# Mutating a minibinder against a Streptosporangium carrier domain

The target is a carrier domain-containing protein from Streptosporangium, possibly just one domain of it.

Target sequence: MTEPLAIGIAGMISTACEGRLTPEEILGSDISLSALGVTSLAVLRLIDAVEERFDVLLDLGGSAAYLDSFPLLVGHVDATLASRVVVVEIARSR

Starting binder sequence: QTEIDELLELLKGLRRRGKRSKHRRFIKYFLRQNGADDDDIDDLTDQILELLEEMAEEEEEEEEAQ

A model of the two together, with the target as the first chain:
């Protein structure tokens, strides 16, 4: 089963942790990133990588609880990309 | 602390890549995750940005002196 977005984000998390977690460990885990030992600094490195690769702006306000959950993070990025495509399509149809 | 030093290094990297627009968002996220009071976040953010600027100026002066 291919999930390129999920695989890509798992690789970015692994890189942000300087390899302390493998992408396989992230993809196979059902506990929070903080429970896996991902620090707030590693999350910031992850955010930078995601924003640069996908040209998106992640919401860091409030609790930002989705950043602590791998499946919620993947879903949030996916939804953000889908929203951008809709906006571009509307602007072009004018 | 070591976490502050690592944060400053990340911010310096953003500055070199022309991504200064990320500085305030990243600093505020870091401060919130480390328990900063919402009332203090803007002032602490400004203090961290001032320290970052001082570090960048010191690096430029050392290069010029070499």
């Amino acid at each position: 089963m291919t999930e390129p977005l999920a695989i890509g984000i798992a690789g970015m998390i692994s890189t942000a942790c300087e390899g302390r977690l493998t992408p396989e460990e992230i993809l196979g885990s059902d506990i929070s990133l903080s429970a896996l030992g991902v620090t707030s600094l590693a999350v910031l490195r992850l955010i930078d990588a995601v924003e640069e690769r996908f040209d998106v702006l992640l919401d860091l306000g409030g609790s930002a609880a989705y950043l602590d959950s791998f499946p919620l993070l993947v879903g949030h990025v996916d939804a953000t990309l889908a929203s951008r495509v809709v906006v571009v399509e509307i602007a072009r149809s004018r | 602390q070591t976490e502050i030093d690592e944060l400053l290094e990340l911010l310096k990297g953003l500055r070199r890549r022309g991504k200064r627009s990320k500085h305030r968002r990243f600093i505020k996220y870091f401060l919130r995750q480390n328990g900063a009071d919402d009332d203090d976040i803007d002032d602490l953010t400004d203090q961290i940005l001032e320290l970052l600027e001082e570090m960048a100026e010191e690096e430029e002066e050392e290069e010029e002196a070499q």

All structures and effects on binding are computed predictions, untested by experiment.

## Trial 1

Scoring of the binder mutations p.Glu6Gln and p.Asp37Pro places predicted binding level with the starting design, which remains the current lead. On binder helix 1, Gln6 rests against target Leu41 as glutamate does, suggesting that the charge is dispensable. Binder position 37, in a loop, has no lasting target contact either way.

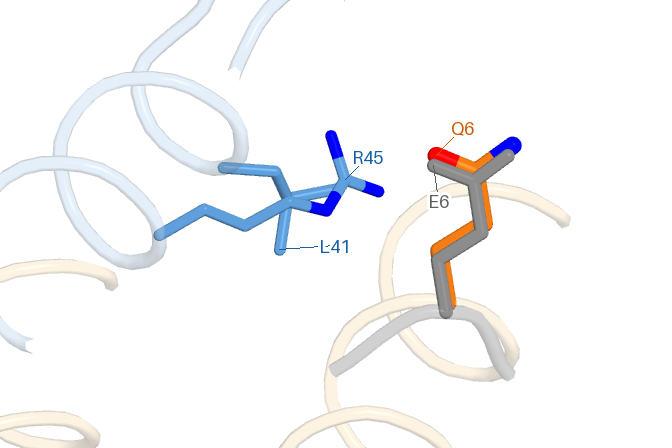
The p.Glu6Gln site near target Leu41 and Arg45, with the old side chain gray, the new one orange and target residues blue. The close-ups each come from a single predicted structure, whose polar contacts are dashed; the text counts only contacts that most of the models share.

## Trial 2

Upon p.Arg25Met and p.Phe26Gln, the complex is predicted to form less readily than with the current lead. On binder helix 2, methionine gives up Arg25's salt bridge to target Glu51 and its hydrogen bond to the backbone of target Leu58. Gln26 keeps target Leu44 and Leu60 but loses Ile47 and Asp48. Either loss could explain the decline.

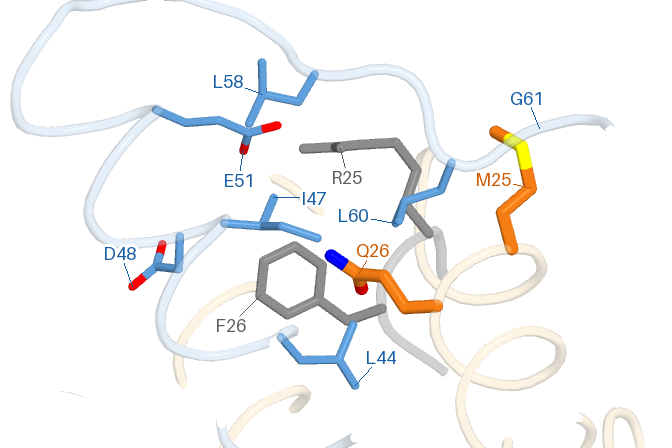
Mutations p.Arg25Met and p.Phe26Gln beside target Leu44, Ile47, Glu51 and Leu58.

## Trial 3

The p.Glu6Met, p.Phe26Tyr, p.Tyr29Glu and p.Arg32Val mutant looks like a step backward in the model. Binder Tyr29 spans target Ser40, Val43, Leu44, Leu60, Ala64 and Leu67, of which glutamate retains only Leu44 and Leu67. A charge on this largely nonpolar patch probably costs more than Tyr26's new hydrogen bond to target Glu51 returns.

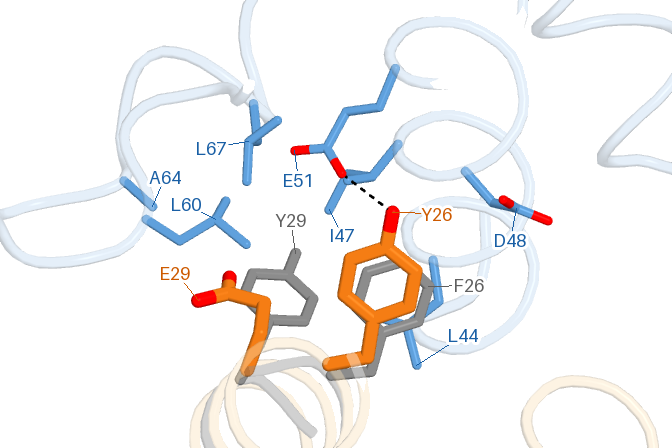
Mutations p.Phe26Tyr and p.Tyr29Glu among target Leu44, Glu51, Leu60 and Leu67.

## Trial 4

For p.Glu6Asp, p.Leu7Lys, p.Leu14Pro and p.Arg25Glu versus the current lead, the prediction is far worse. No reliable bound arrangement emerges, so any explanation rests on chemistry. Glu25 could repel target Glu51, formerly the arginine's partner; proline could break helix 1; and Lys7 would put a charge beside target Leu41.

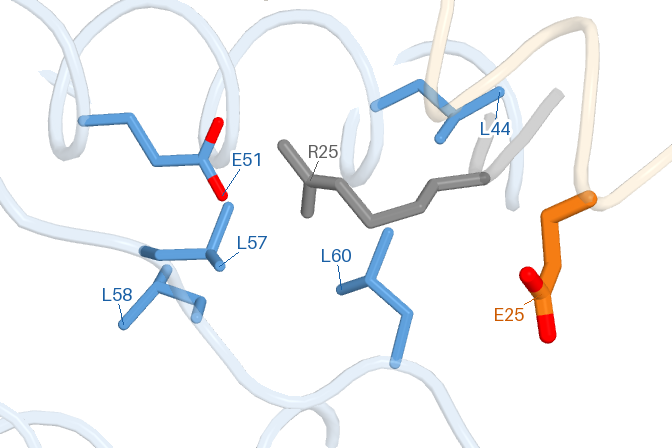
Mutation p.Arg25Glu, overlaid on the earlier pose, near target Glu51, Leu57 and Leu58.

## Trial 5

Scoring of p.Glu3Gln, p.Glu6Gln, p.Leu14Val and p.Asn34Tyr puts predicted binding below the current lead. Gln6 gains a hydrogen bond to target Arg45, but binder positions 3, 7 and 30 all loosen their contact with target Leu41. Poorer coverage of that leucine may outweigh the new bond.

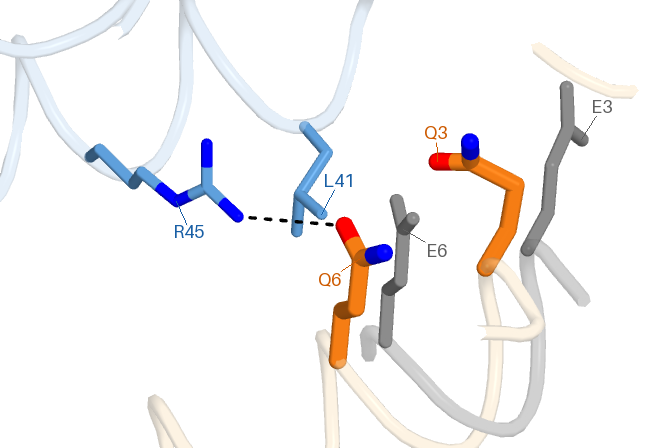
Mutations p.Glu3Gln and p.Glu6Gln with target Leu41 and Arg45.

## Trial 6

With p.Glu6Gln, p.Leu7Trp, p.Tyr29Ile and p.Phe30Thr, the complex is expected to form far less readily. The binder cannot be placed with confidence. In the current lead, Tyr29 covers the target's nonpolar patch and Phe30 meets target Leu41; smaller, beta-branched replacements may both cover less surface and weaken helix 2.

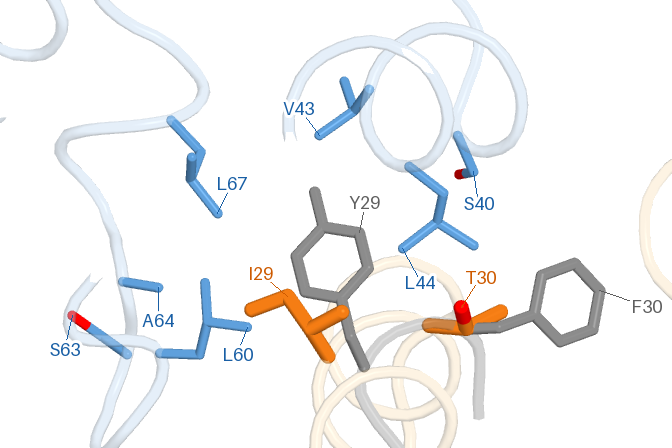
Mutations p.Tyr29Ile and p.Phe30Thr near target Ser40, Val43, Leu44 and Leu67.

## Trial 7

The p.Tyr29Asn and p.Phe30His mutant, frankly, looks like a large step backward in predicted binding. Again there is no dependable pose. Changing just these two aromatic residues is enough, plausibly because more polar side chains suit the target's leucines poorly, although their separate shares are unknown.

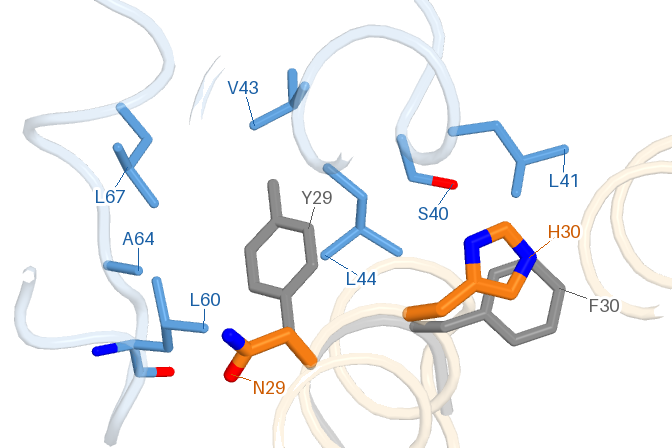
Mutations p.Tyr29Asn and p.Phe30His, overlaid on the earlier pose, near target Leu41, Leu44 and Leu60.

## Trial 8

Compared with the current lead, p.Glu58Ala with p.Glu59Gln is computed to be about equivalent and is not kept. Both positions lie on binder helix 3 and make no persistent target contact before or after, which probably explains why their charges matter little.

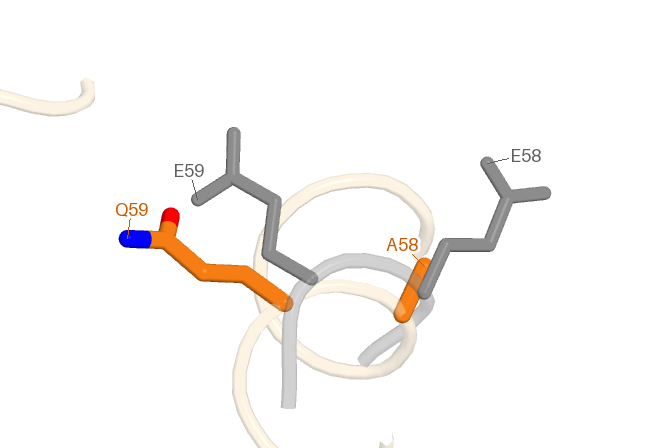
Mutations p.Glu58Ala and p.Glu59Gln, with no target residue near enough to draw.

## Trial 9

Modeling p.Leu10Val and p.Phe26Met against the target places the pair below the current lead. The shorter Val10 loses target Leu44, and Met26 loses target Leu60. Binder Arg17 and Lys22 also lose their salt bridges to target Asp48, though Arg16 gains one to target Glu52. Hydrophobic character alone seems insufficient without the reach and shape.

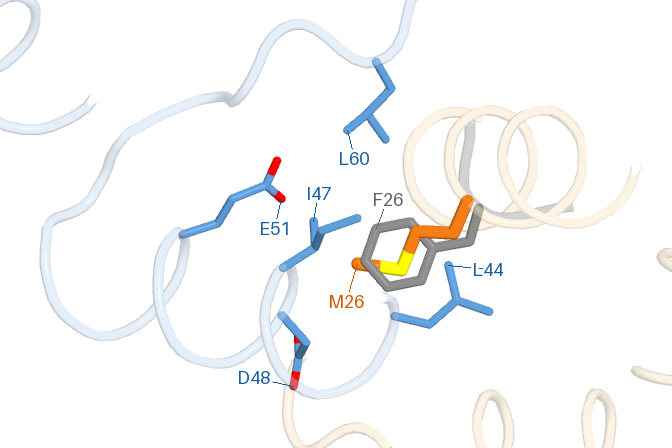
Mutation p.Phe26Met among target Leu44, Ile47, Asp48 and Leu60.

## Trial 10

Upon p.Arg17Lys and p.Phe30His, the modeled complex forms less readily. Arg17 bridges target Asp48 and Glu52, whereas lysine holds neither, perhaps for want of arginine's longer, forked side chain. His30 stays against target Leu41 and adds a hydrogen bond to target Ser40, without rescuing the pair.

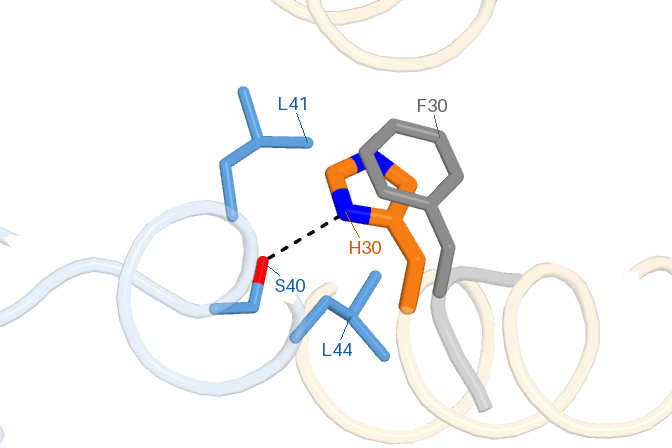
Mutation p.Phe30His beside target Ser40, Leu41 and Leu44.

## Trial 11

The p.Leu7Phe and p.Asp38Glu mutant looks like a wash in the prediction, so the current lead stays. Phe7 keeps target Leu41 and adds Leu44, while binder position 38 remains off the interface. Nearby contacts are traded, with Phe30 moving from target Leu41 to Leu44 and Leu10 leaving target Arg45, so gains and losses may cancel.

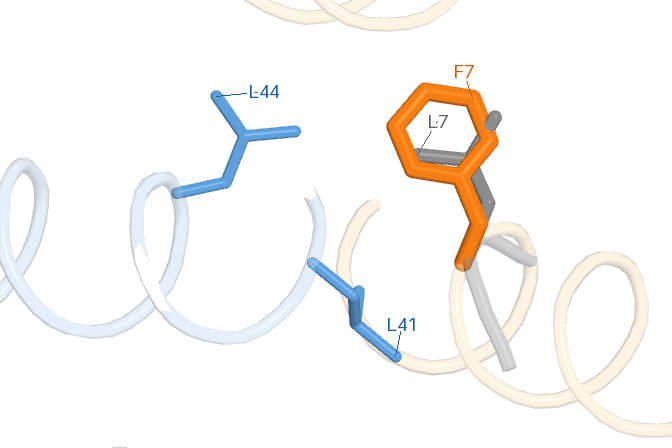
Mutation p.Leu7Phe with target Leu41 and Leu44.

## Trial 12

For p.Phe26Leu and p.Tyr29Phe against the current lead, computed binding is far worse. Leu26 no longer reaches target Asp48 or Leu60. Phe29, lacking the hydroxyl, gains target Ile47 but loses Ser40 and Ala64, and binder Gln33 also leaves target Ser40. Both mutations seem conservative, so the large penalty suggests a demanding fit here.

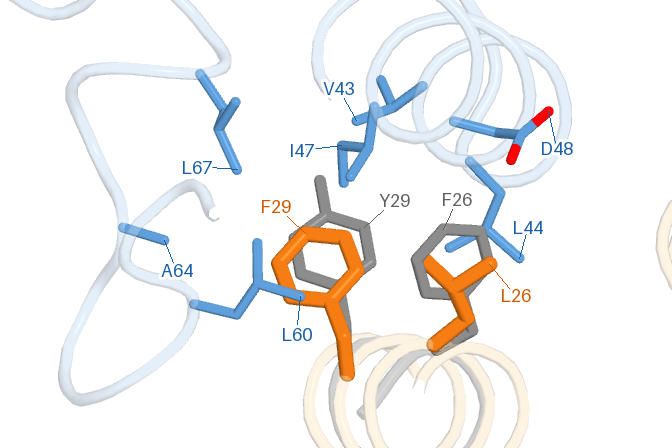
Mutations p.Phe26Leu and p.Tyr29Phe among target Val43, Leu44, Ile47 and Leu60.

## Trial 13

Scoring of p.Arg17Gln and p.Arg25Tyr ranks expected binding below the current lead. Gln17 only brushes target Asp48 and Glu52, and Tyr25 leans on target Leu60 instead of pairing with Glu51. Removing positive charges that face this acidic stretch is the likely cost.

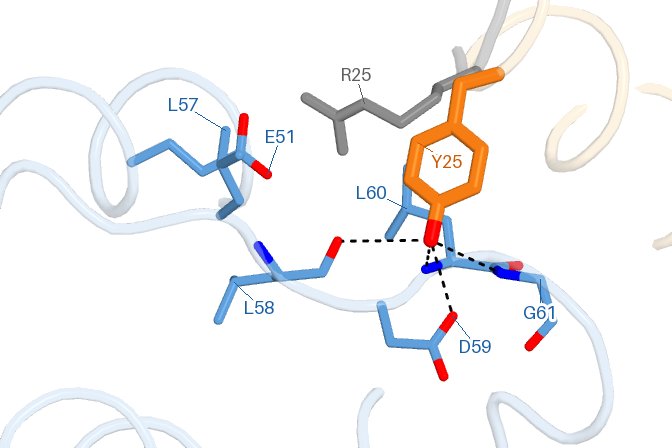
Mutation p.Arg25Tyr near target Glu51, Leu57, Leu58 and Leu60.

## Trial 14

Upon p.Glu3Met, p.Ile4Phe, p.Glu6Gln and p.Met55Ile, the complex is predicted to form more readily, and all four pass into the current lead. Met3 and Gln6 lie against target Leu41, as the glutamates did, while Leu7 eases away from it. Phe4 and Ile55 have no sustained target contact. Uncharged neighbors may suit that leucine better, but the contacts do not clearly explain the gain or single out one mutation.

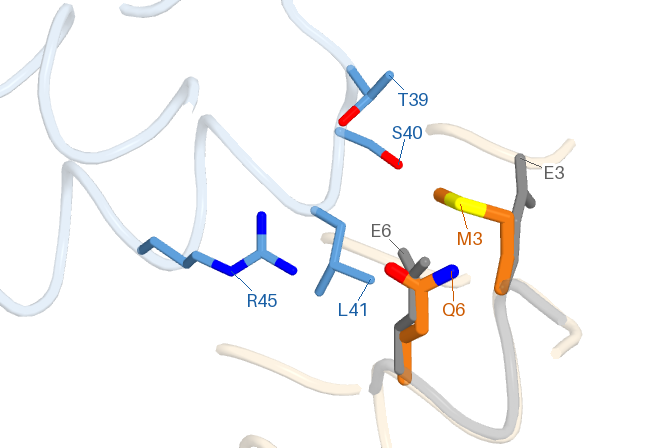
Mutations p.Glu3Met and p.Glu6Gln near target Thr39, Ser40, Leu41 and Arg45.

## Trial 15

The p.Lys22Arg and p.Tyr29Glu mutant looks like a major predicted setback from the new lead. Lys22 pairs with target Asp48, Glu51 and Glu52; arginine keeps only the Glu51 bridge and adds contact with target Leu57. Glu29 again abandons much of the nonpolar patch, echoing trial 3, and Phe26 loses target Leu60.

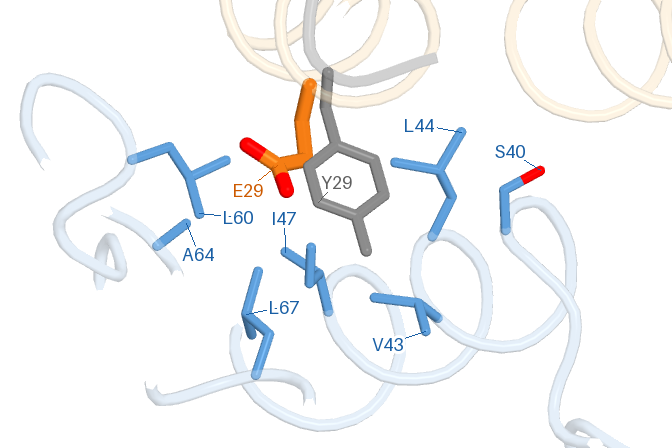
Mutation p.Tyr29Glu among target Val43, Leu44, Leu60 and Leu67.

## Trial 16

Set against the current lead, p.Leu7Val, p.Leu14Ala, p.Lys19Arg and p.Asn34Asp come out far worse in predicted binding. Arg19 preserves the binder loop's salt bridge to target Glu52, and Val7 meets target Leu44. However, Asp34 drops the hydrogen bond to target Ser40, and Ala14 loses a glancing contact with target Asp48. These modest changes hardly explain so large a fall; trimming two leucines may also loosen the binder's core.

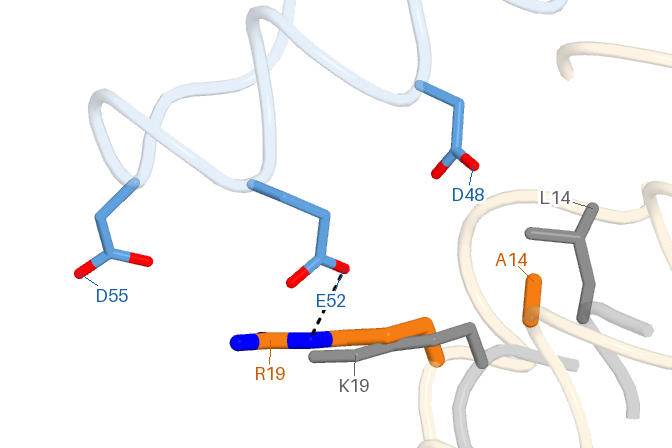
Mutations p.Leu14Ala and p.Lys19Arg near target Asp48, Glu52 and Asp55.

## Trial 17

Modeling p.Arg25Lys and p.Phe30Leu places them below the current lead. Lys25 preserves the links to target Glu51 and the Leu58 backbone but loses Leu57. Leu30 settles on target Ser40, which phenylalanine only grazes, and Lys22 loses its bridge to target Asp48. Keeping the charge apparently does not guarantee the surrounding fit.

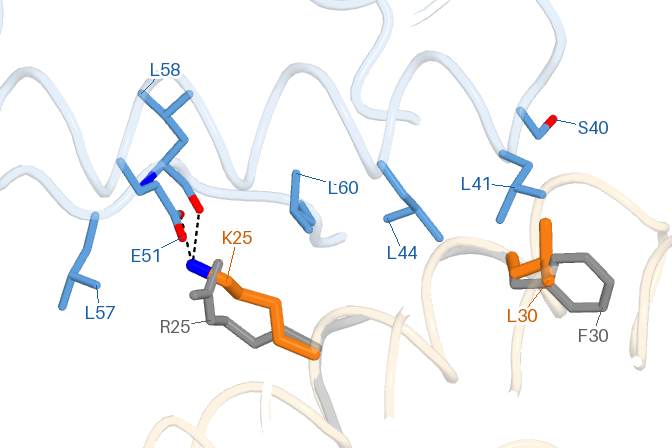
Mutations p.Arg25Lys and p.Phe30Leu with target Ser40, Glu51, Leu57 and Leu58.

## Trial 18

With p.Leu7Met, p.Arg25Phe, p.Phe26Met and p.Arg32Glu, the modeled complex forms far less readily. Phe25 exchanges arginine's polar links for nonpolar contacts, Met26 retains only target Leu44, and Tyr29 loses target Leu44 and Leu60. The penalty probably reflects disturbing charge pairing and central packing together.

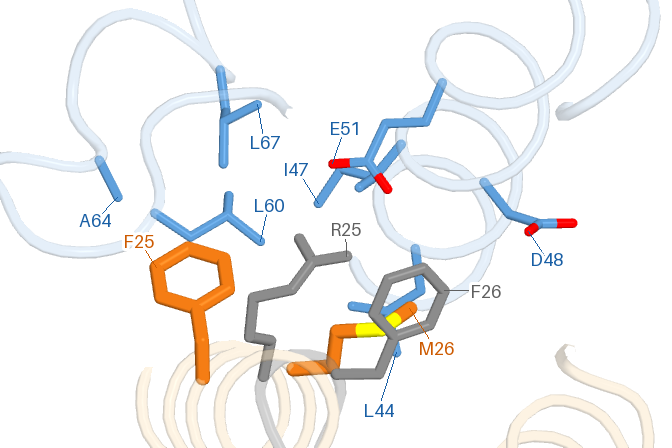
Mutations p.Arg25Phe and p.Phe26Met among target Leu44, Glu51, Leu60 and Leu67.

## Trial 19

The p.Asp5Glu and p.Leu7Phe mutant looks like an improvement in predicted binding and becomes the current lead. Where Leu7 only skims target Leu41 and Leu44, the larger ring sits against both. Binder position 5 stays off the interface. Filling a gap is a plausible reason, but p.Leu7Phe is not isolated here, and trial 11 includes it with no net gain, so context may matter.

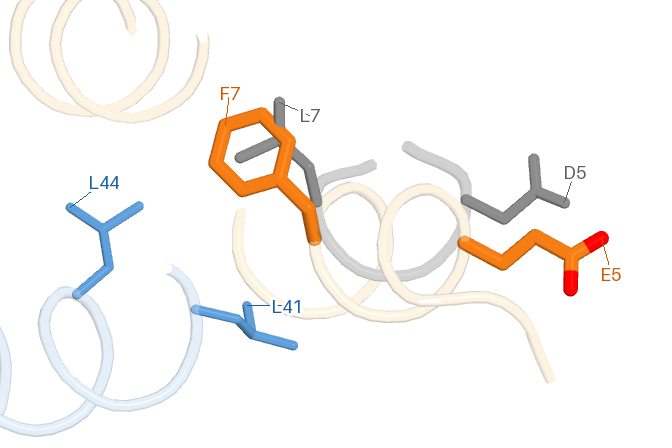
Mutations p.Asp5Glu and p.Leu7Phe with target Leu41 and Leu44.

## The resulting design

The best design by prediction carries p.Glu3Met, p.Ile4Phe, p.Asp5Glu, p.Glu6Gln, p.Leu7Phe and p.Met55Ile. It ranks above the start and has a confidently modeled interface.

Final binder sequence: QTMFEQFLELLKGLRRRGKRSKHRRFIKYFLRQNGADDDDIDDLTDQILELLEEIAEEEEEEEEAQ

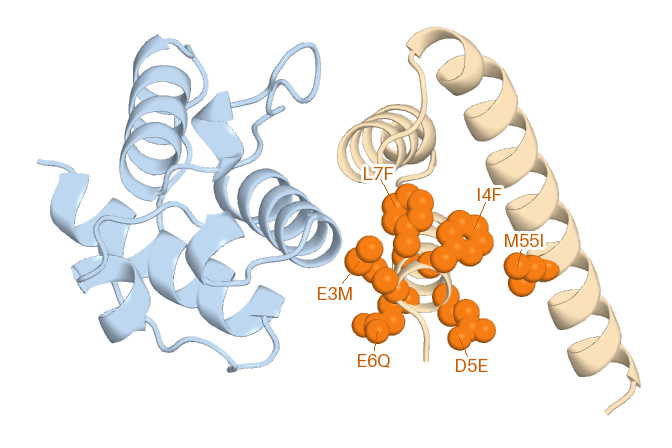
The final complex, with the target pale blue, the binder pale orange and side chains that differ from the start as orange spheres.

## What this target wants from a binder

The predictions favor an aromatic center on binder helix 2: Phe26 against target Leu44, Ile47 and Leu60, and Tyr29 across target Ser40, Val43, Leu44, Leu60 and Leu67. Beside it, they favor nonpolar cover for target Leu41 and Leu44, supplied by binder Met3, Phe7, Leu10 and Phe30. Neutral amides suit the edge, where binder Gln6 hydrogen-bonds to target Arg45 and binder Asn34 to target Ser40.

The target's Asp48, Glu51 and Glu52 call for positive partners, here binder Arg17, Lys19, Lys22 and Arg25, the last also bonding to the backbone of target Leu58.

Because every trial combines mutations, individual preferences are inferences. Still, the predictions argue against an acid at binder position 29, loss of positive charge at 17 or 25, smaller residues at 10 or 14, and replacing the rings at 26, 29 or 30. Even exchanges between lysine and arginine appear only in variants predicted to bind less well.